The target is an antibiotic biosynthesis monooxygenase from Alphaproteobacteria.

Target sequence: MIDRALFVRIEAKEGKEDEVEEFLRKALADVNEEEGTINWYAVKFGSRDFAIFDTFGSEKDRLAHLAGKVGRALIAHTPTLLHGIPKIEHAEVLASK

Starting minibinder: NLEEKIEELFDLADEVLDSLLENIEETGEATLSETSIKALKKLFKKAKKNFKDPEDLLIVAKAALQFVAAAAGDKEKFEDILKELQ

The two are predicted to dock like this:
């Protein structure tokens, strides 16, 4: 059952919008290697606001994704690409199609 | 001072990771794998070497602790730590 999610909000630094977008586009290759990450959506709102919404079948898989290559890269790039730090929310999937 | 705050945040993150390793050894059920924990510890070591600007390193330390606390899966244990990031 796919019933767990993460919602991660990030804001690009002024002038870093294209780099954040490219970071997210390139992250897909690493996410595809993660068996436990079921759905993964990176989305853009306006010019500098982005989010990642992804889903998992277990708590173990959700937490493994947080510590995975994409999460580690996001930590490392925070001071150069992002305004502030990422905002991470655990979520429960109530319905999907 | 800034340097002391940076060290405190990384030490807290390392402490969380050590606690997760201890729990794996005790229960055999991992919220986070040993490989992932080692990768995070390596990230912290590289960040301390690579970031020259202490303000940048502070941001990395805050992000690291937030990610580690989220990955630990026990929010009650980390509530006090997360409040310190405010």

All structures and binding effects here are computed predictions, not measurements.

In round 1, A39W+Q66D+A72F, placed in the starting design, shifts predicted binding sharply for the worse. Originally, the binder's Ala39 rests on target Arg72, its Gln66 lies against target Ile85 and Ile88, and its Ala72 grazes target Leu63. The variant has no reliable docking position. Added bulk or a charge beside two isoleucines could be responsible, but the effects can't be separated.

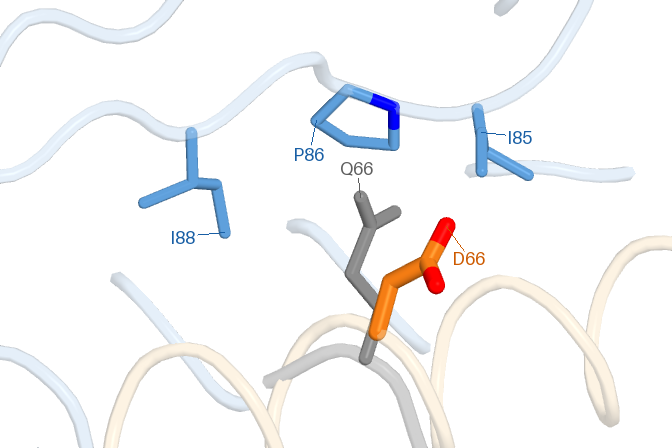
Q66D near target Ile85, Pro86 and Ile88, with the old side chain gray, the new one orange and target residues blue. Only one of the repeated predictions is pictured each time, with dashes for its possible hydrogen bonds; the description keeps to bonds found in a majority of the models.

Round 2 tries G73M, and its modelled interface is likely worse than that of the incumbent, still the starting design. The binder's loop residue Gly73 brushes target Glu59 and Leu63, whereas methionine only skims target His90. A new hydrogen bond from binder Gln66 to the backbone of target Ile88 evidently doesn't compensate.

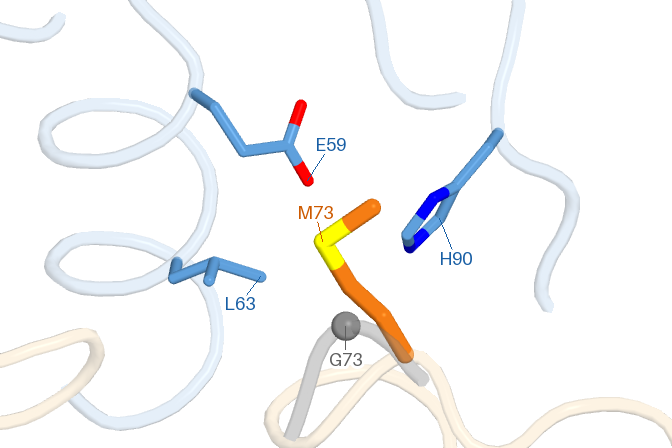
G73M with target Glu59, Leu63 and His90.

I59Q+A63L+A70T, applied in round 3, is predicted to yield a far looser binder. All three sites are on the binder's third helix: Ile59 meets target Thr78 and Pro79, Ala63 nestles among target Ile75, Thr78 and Ile85, and Ala70 touches target Ile88. No convincing complex emerges afterward, perhaps because larger side chains crowd the alanine sites.

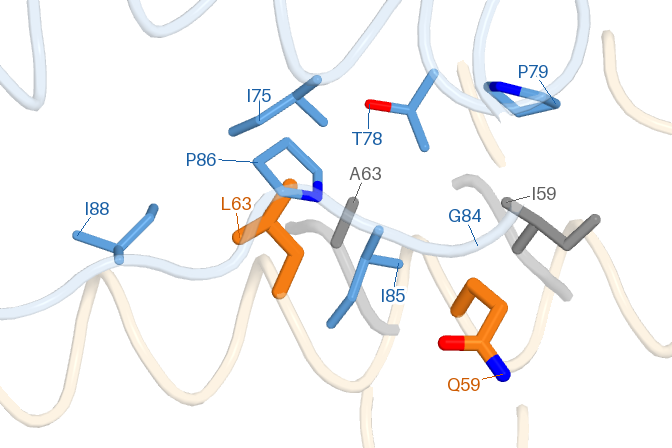
A63L and I59Q beside target Ile75, Thr78, Pro79 and Ile85.

In round 4, A70Y greatly decreases the expected affinity. Binder Ala70 sits against target Ile88 and makes a backbone hydrogen bond to target His90. Tyrosine alone is enough to leave the binder's placement uncertain, suggesting that the helix lies too close to the target here to admit a ring.

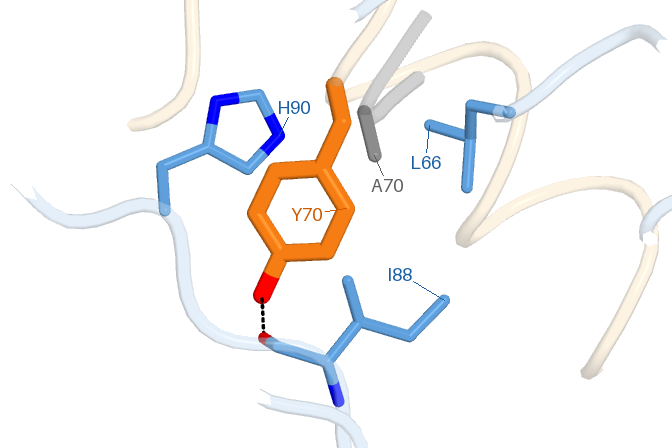
A70Y with target Leu66, Ile88 and His90.

Placing G73L in the incumbent in round 5 shifts predicted binding unfavorably. Leucine gives up glycine's light touch on target Glu59 and Leu63 and finds no lasting partner, though binder Gln66 again bonds to the backbone of target Ile88. Both hydrophobic replacements fare worse, so this loop may benefit from glycine's small size or flexibility.

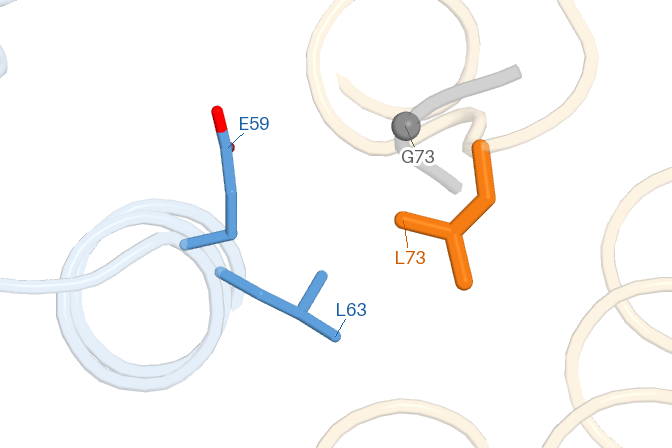
G73L near target Glu59 and Leu63.

Round 6 brings A70G+A72L+G73P, whose computed interface is likely far worse than the incumbent's. The original residues, where the third helix runs into a loop, contact target Ile88 and His90 and graze target Glu59 and Leu63. The variant can't be placed with confidence. Glycine can loosen a helix and proline restricts the backbone, so a distorted helix end is one possibility.

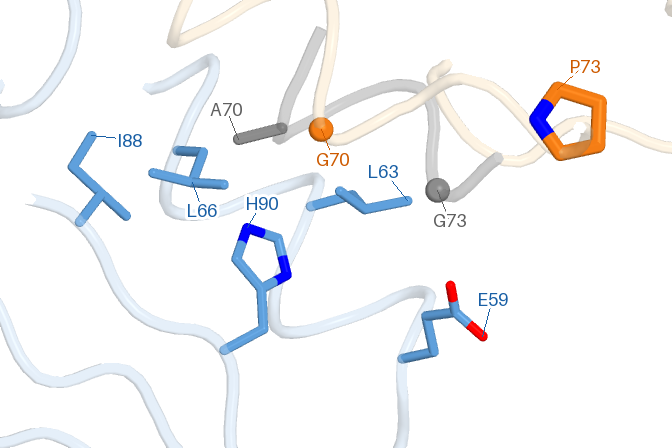
A70G and G73P with target Glu59, Leu63, Leu66, Ile88 and His90.

A71I, in round 7, yields a much tighter binder in the prediction. On the third helix, Ala71 reaches only target Leu66, while isoleucine spans target Leu66 and Ala67. Binder Thr31 also picks up target Glu59. The larger hydrophobic side chain probably fills space that alanine left open, burying more nonpolar surface. This design becomes the incumbent.

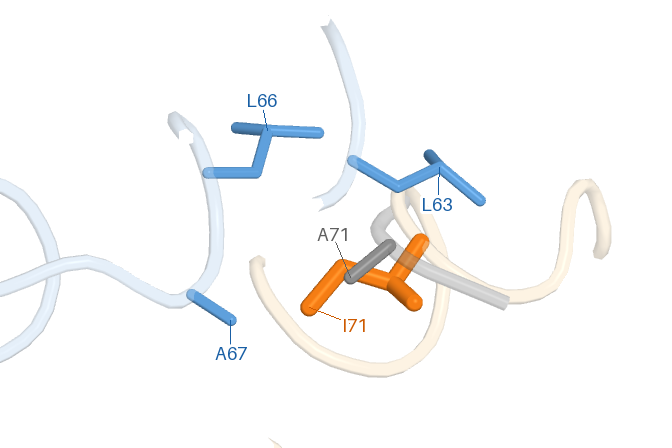
A71I beside target Leu63, Leu66 and Ala67.

In round 8, A70I decreases predicted affinity. Isoleucine touches target Ile88 and His90 but lacks alanine's backbone hydrogen bond to the histidine. Binder Phe44 gains target Ile75, yet binder Ala63 loses it, and binder Phe67 loses target Leu74 and Pro86. As with tyrosine, bulk here seems to keep the helix from seating.

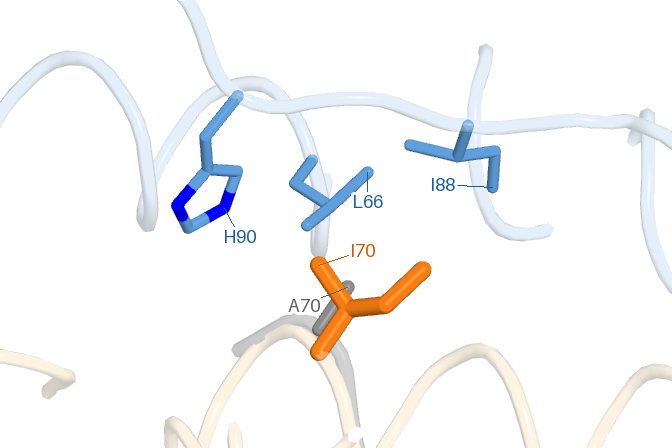
A70I with target Leu66, Ile88 and His90.

V60L, placed in the incumbent in round 9, leaves modelled binding about where it was. Either side chain rests on target Pro79 from the third helix. Along the binder's second helix, Ala47 gains target Ala76, while Ala39, Leu40 and Leu43 lose target Arg72, Ala67 and Ile75, respectively. The contacts don't explain why this comes out even, and valine stays.

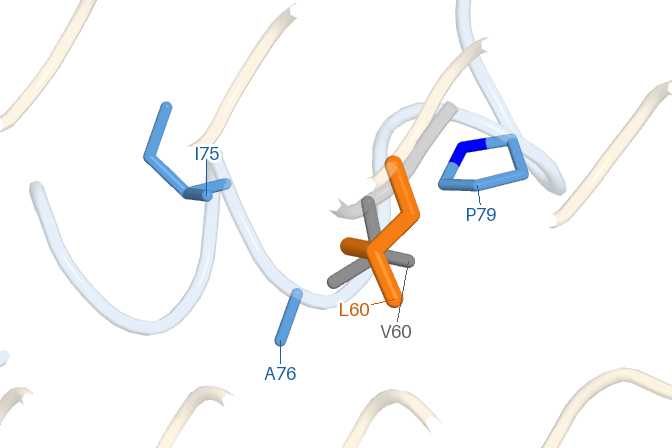
V60L near target Ile75, Ala76 and Pro79.

Round 10 tests A63V, and the predicted interface is likely worse than the incumbent's. Valine keeps alanine's contacts with target Ile75, Thr78 and Ile85 and adds Pro86. However, binder Gln66, Phe67 and Ala70 lose target Ile85, Pro86 and Ile88, respectively. The extra volume may act as a wedge, lifting its neighbors away.

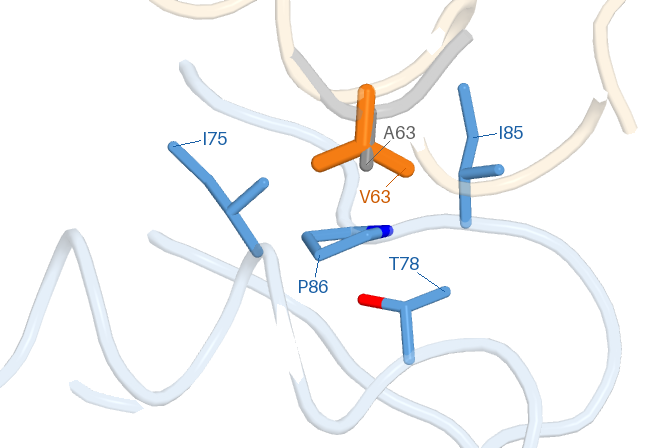
A63V among target Ile75, Thr78, Ile85 and Pro86.

Applying A39W+A64I+F67W in round 11 is expected to yield a much looser binder. Beforehand, binder Ala39 meets target Arg72 and binder Ala64 skims target Ile75. Binder Phe67 occupies a nonpolar patch formed by target Leu66, Gly71, Leu74, Ile75, Pro86 and Ile88. Enlarging all three leaves no dependable bound arrangement. Overfilling is plausible, though no single substitution can be blamed.

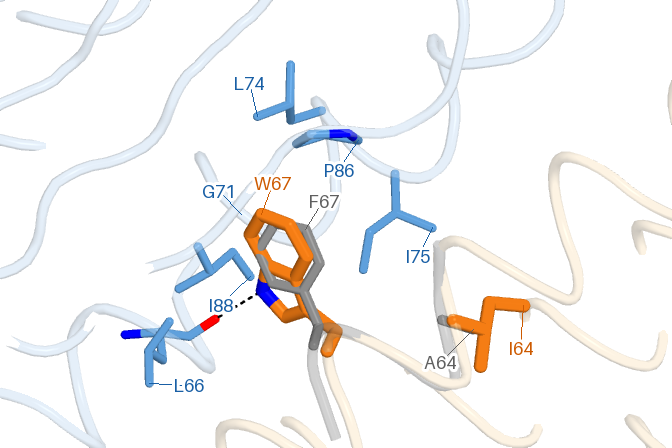
F67W and A64I with target Leu66, Gly71, Leu74, Ile75, Pro86 and Ile88.

In round 12, K75E leaves predicted affinity essentially unaltered. In the incumbent, Lys75 on the fourth helix forms a salt bridge with target Glu89 and a hydrogen bond to the backbone of target Ile88. Glutamate bonds to target His90 instead, and binder Ala63 loses target Ile85. One polar arrangement appears to stand in for the other, and lysine stays.

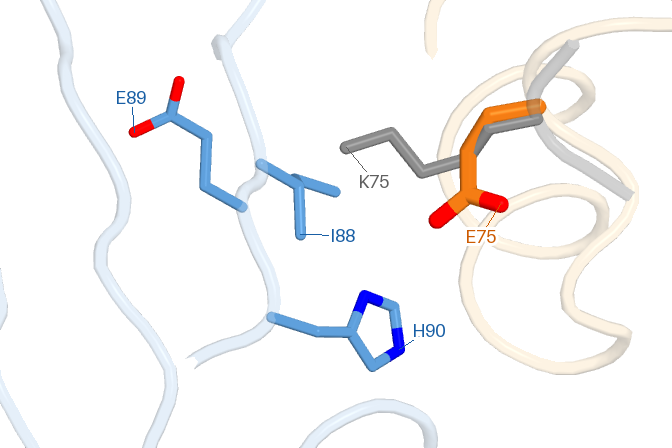
K75E beside target Ile88, Glu89 and His90.

Round 13 puts D56W+Q66W+I71Q into the incumbent, shifting computed binding far in the unfavorable direction. Binder Asp56 had touched target Pro79, while binder Gln66 lay against target Ile85 and Ile88 and bonded to the backbone of target Pro86. The variant has no trustworthy fit. The tryptophans may crowd these sites, and polar glutamine may be a poor replacement for binder Ile71 against target Leu66 and Ala67.

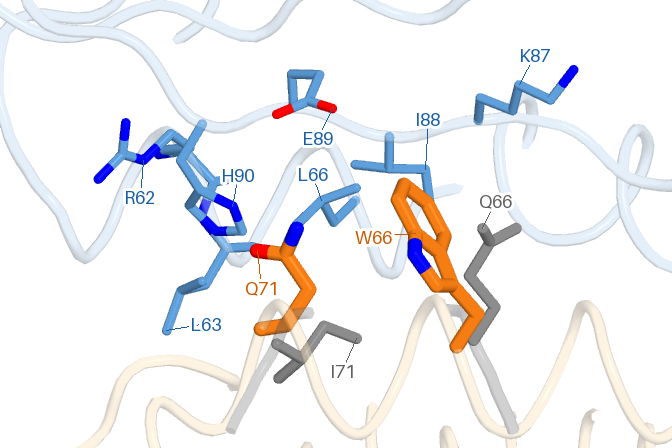
Q66W and I71Q, laid onto the earlier design's pose, near target Leu63, Leu66, Ile88 and His90.

For E7D+A47L+I59T in round 14, the modelled interface is likely better than the incumbent's. On the second helix, Ala47 had no steady partner, but leucine reaches target Ala76. Binder Thr59 keeps isoleucine's contacts with target Thr78 and Pro79, and position 7 on the first helix has no stable contact either way. Binder Val60 gains target Ile75 as binder Leu43 loses it. The new leucine contact is an appealing explanation, but it isn't tested alone. All three substitutions carry forward.

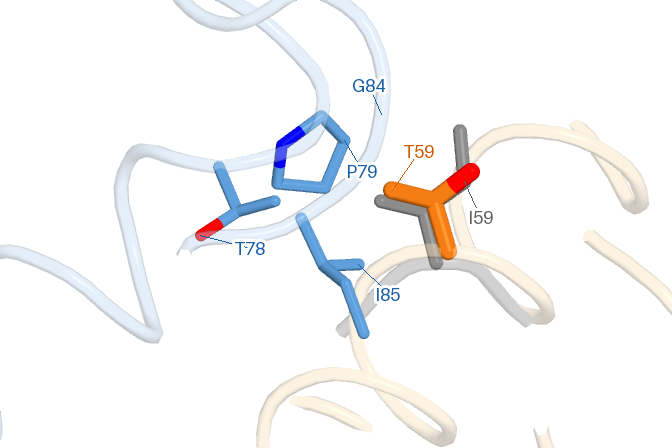
I59T with target Thr78, Pro79, Gly84 and Ile85.

L40I+L47F+K62A, in round 15, yields a looser binder by prediction. Leu40 on the second helix presses against target Ala67 and Arg72, which isoleucine hardly reaches. Binder Phe47 adds target Ile75 to Ala76, and binder Ala62 retains lysine's contact with target Ile85. Elsewhere, binder Phe67 trades target Leu74 for Ala67, while binder Ala39 and Val60 lose target Arg72 and Ile75, respectively. The losses seem to outweigh the gains.

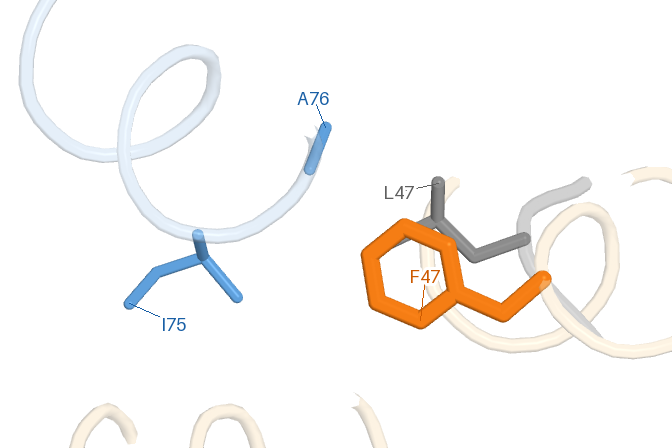
L47F beside target Ile75 and Ala76.

In round 16, L40I+L47I+D56E lowers the expected affinity. Binder positions 47 and 56 keep their respective partners, target Ala76 and Pro79, but binder Ile40 again only grazes target Ala67 and Arg72. Although binder Phe51 gains target Thr80, binder Thr59 loses target Thr78 and binder Phe67 loses target Leu74 and Pro86. L40I is shared with the previous round, hinting, without proof, that leucine's shape fits better.

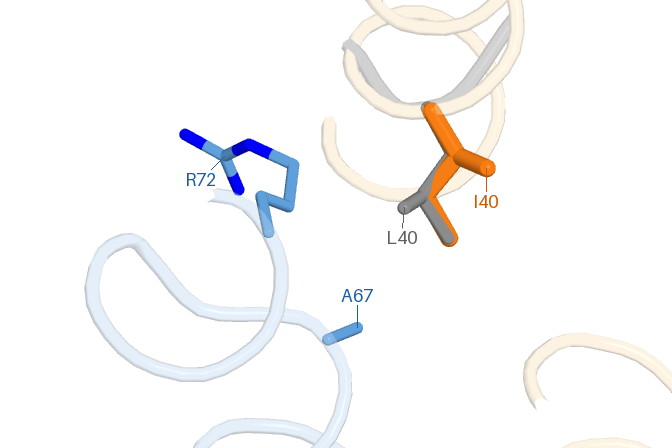
L40I with target Ala67 and Arg72.

T31L+L32I+K75E, placed in the incumbent in round 17, shifts predicted binding favorably. In a binder loop, Thr31 had touched target Glu59, Lys60 and Leu63, and leucine keeps only Lys60. Binder Leu32 had met target Leu63 and Ala67, and isoleucine merely brushes Ala67. At binder position 75, the hydrogen bond moves from the backbone of target Ile88 to target His90. These sparser contacts don't explain the gain, and K75E alone was about neutral in an earlier design. All three are kept.

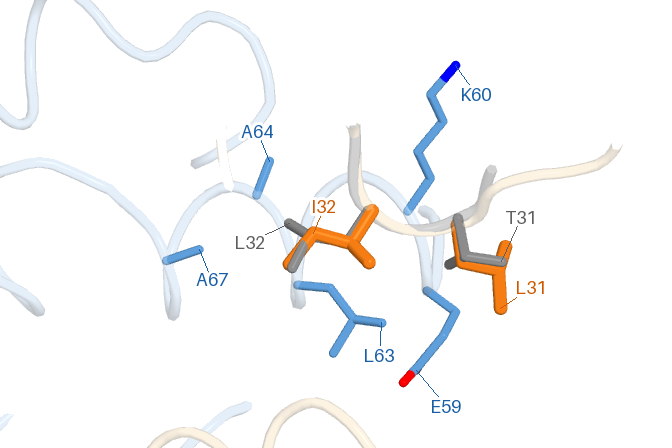
T31L and L32I near target Glu59, Lys60, Leu63 and Ala67.

Round 18 tries T27N+V60A+F67V, with a computed interface likely worse than the incumbent's. Binder position 27 has no steady contact before or after. Binder Ala60 only skims target Ile75 and Pro79, where valine sat firmly, and binder Val67 retains just target Ile75 from phenylalanine's broad patch. Binder Ala70 loses target Ile88, though binder Leu31 gains target Glu59 and Leu63. The smaller side chains probably leave the interface underfilled, and the incumbent stands.

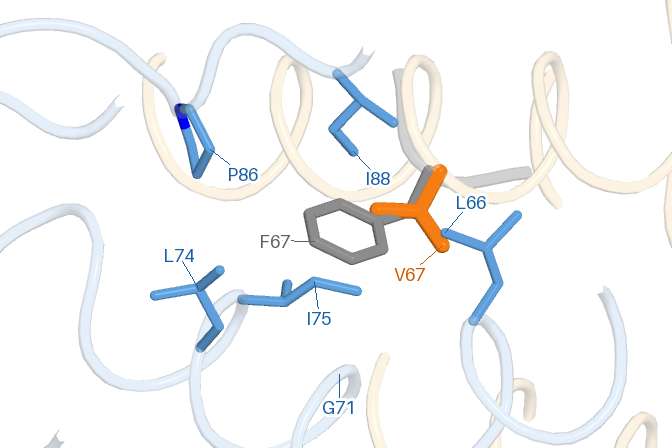
F67V with target Leu66, Gly71, Leu74, Ile75, Pro86 and Ile88.

The best design overall comes from round 17. It carries E7D+T31L+L32I+A47L+I59T+A71I+K75E and is predicted to bind far better than the start, with a confidently modelled interface.

Final sequence: NLEEKIDELFDLADEVLDSLLENIEETGEALISETSIKALKKLFKKLKKNFKDPEDLLTVAKAALQFVAAIAGDEEKFEDILKELQ

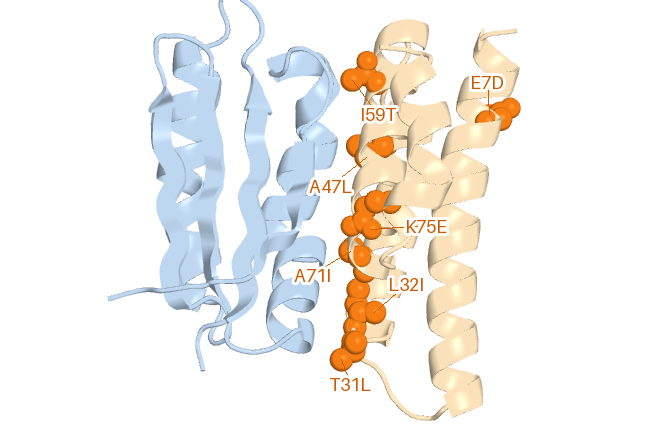
The final complex, with the target pale blue, the binder pale orange and side chains that differ from the start as orange spheres.

For this target, the predictions favor a helix seated closely on a mostly nonpolar surface. The binder's third helix carries the interface, with Phe67 spread across the target patch around Leu74, Ile75 and Ile88, and Ile71 covering target Leu66 and Ala67. That isoleucine is the only gain traced to a single substitution. Nearby, the predictions prefer small residues in the binder: alanine at 63 and 70, and glycine at 73.

With less certainty, since the evidence comes from combined substitutions, they favor binder leucines at 40 and 47, facing target Arg72 and Ala76, and glutamine at 66, bonding to the backbone of target Pro86. Binder position 60 accepts valine or leucine against target Pro79, and position 75 accepts lysine or glutamate as a polar partner. The changes to avoid are added bulk at binder positions 63, 70 and 73 and, more tentatively, resizing Phe67 or making position 71 polar.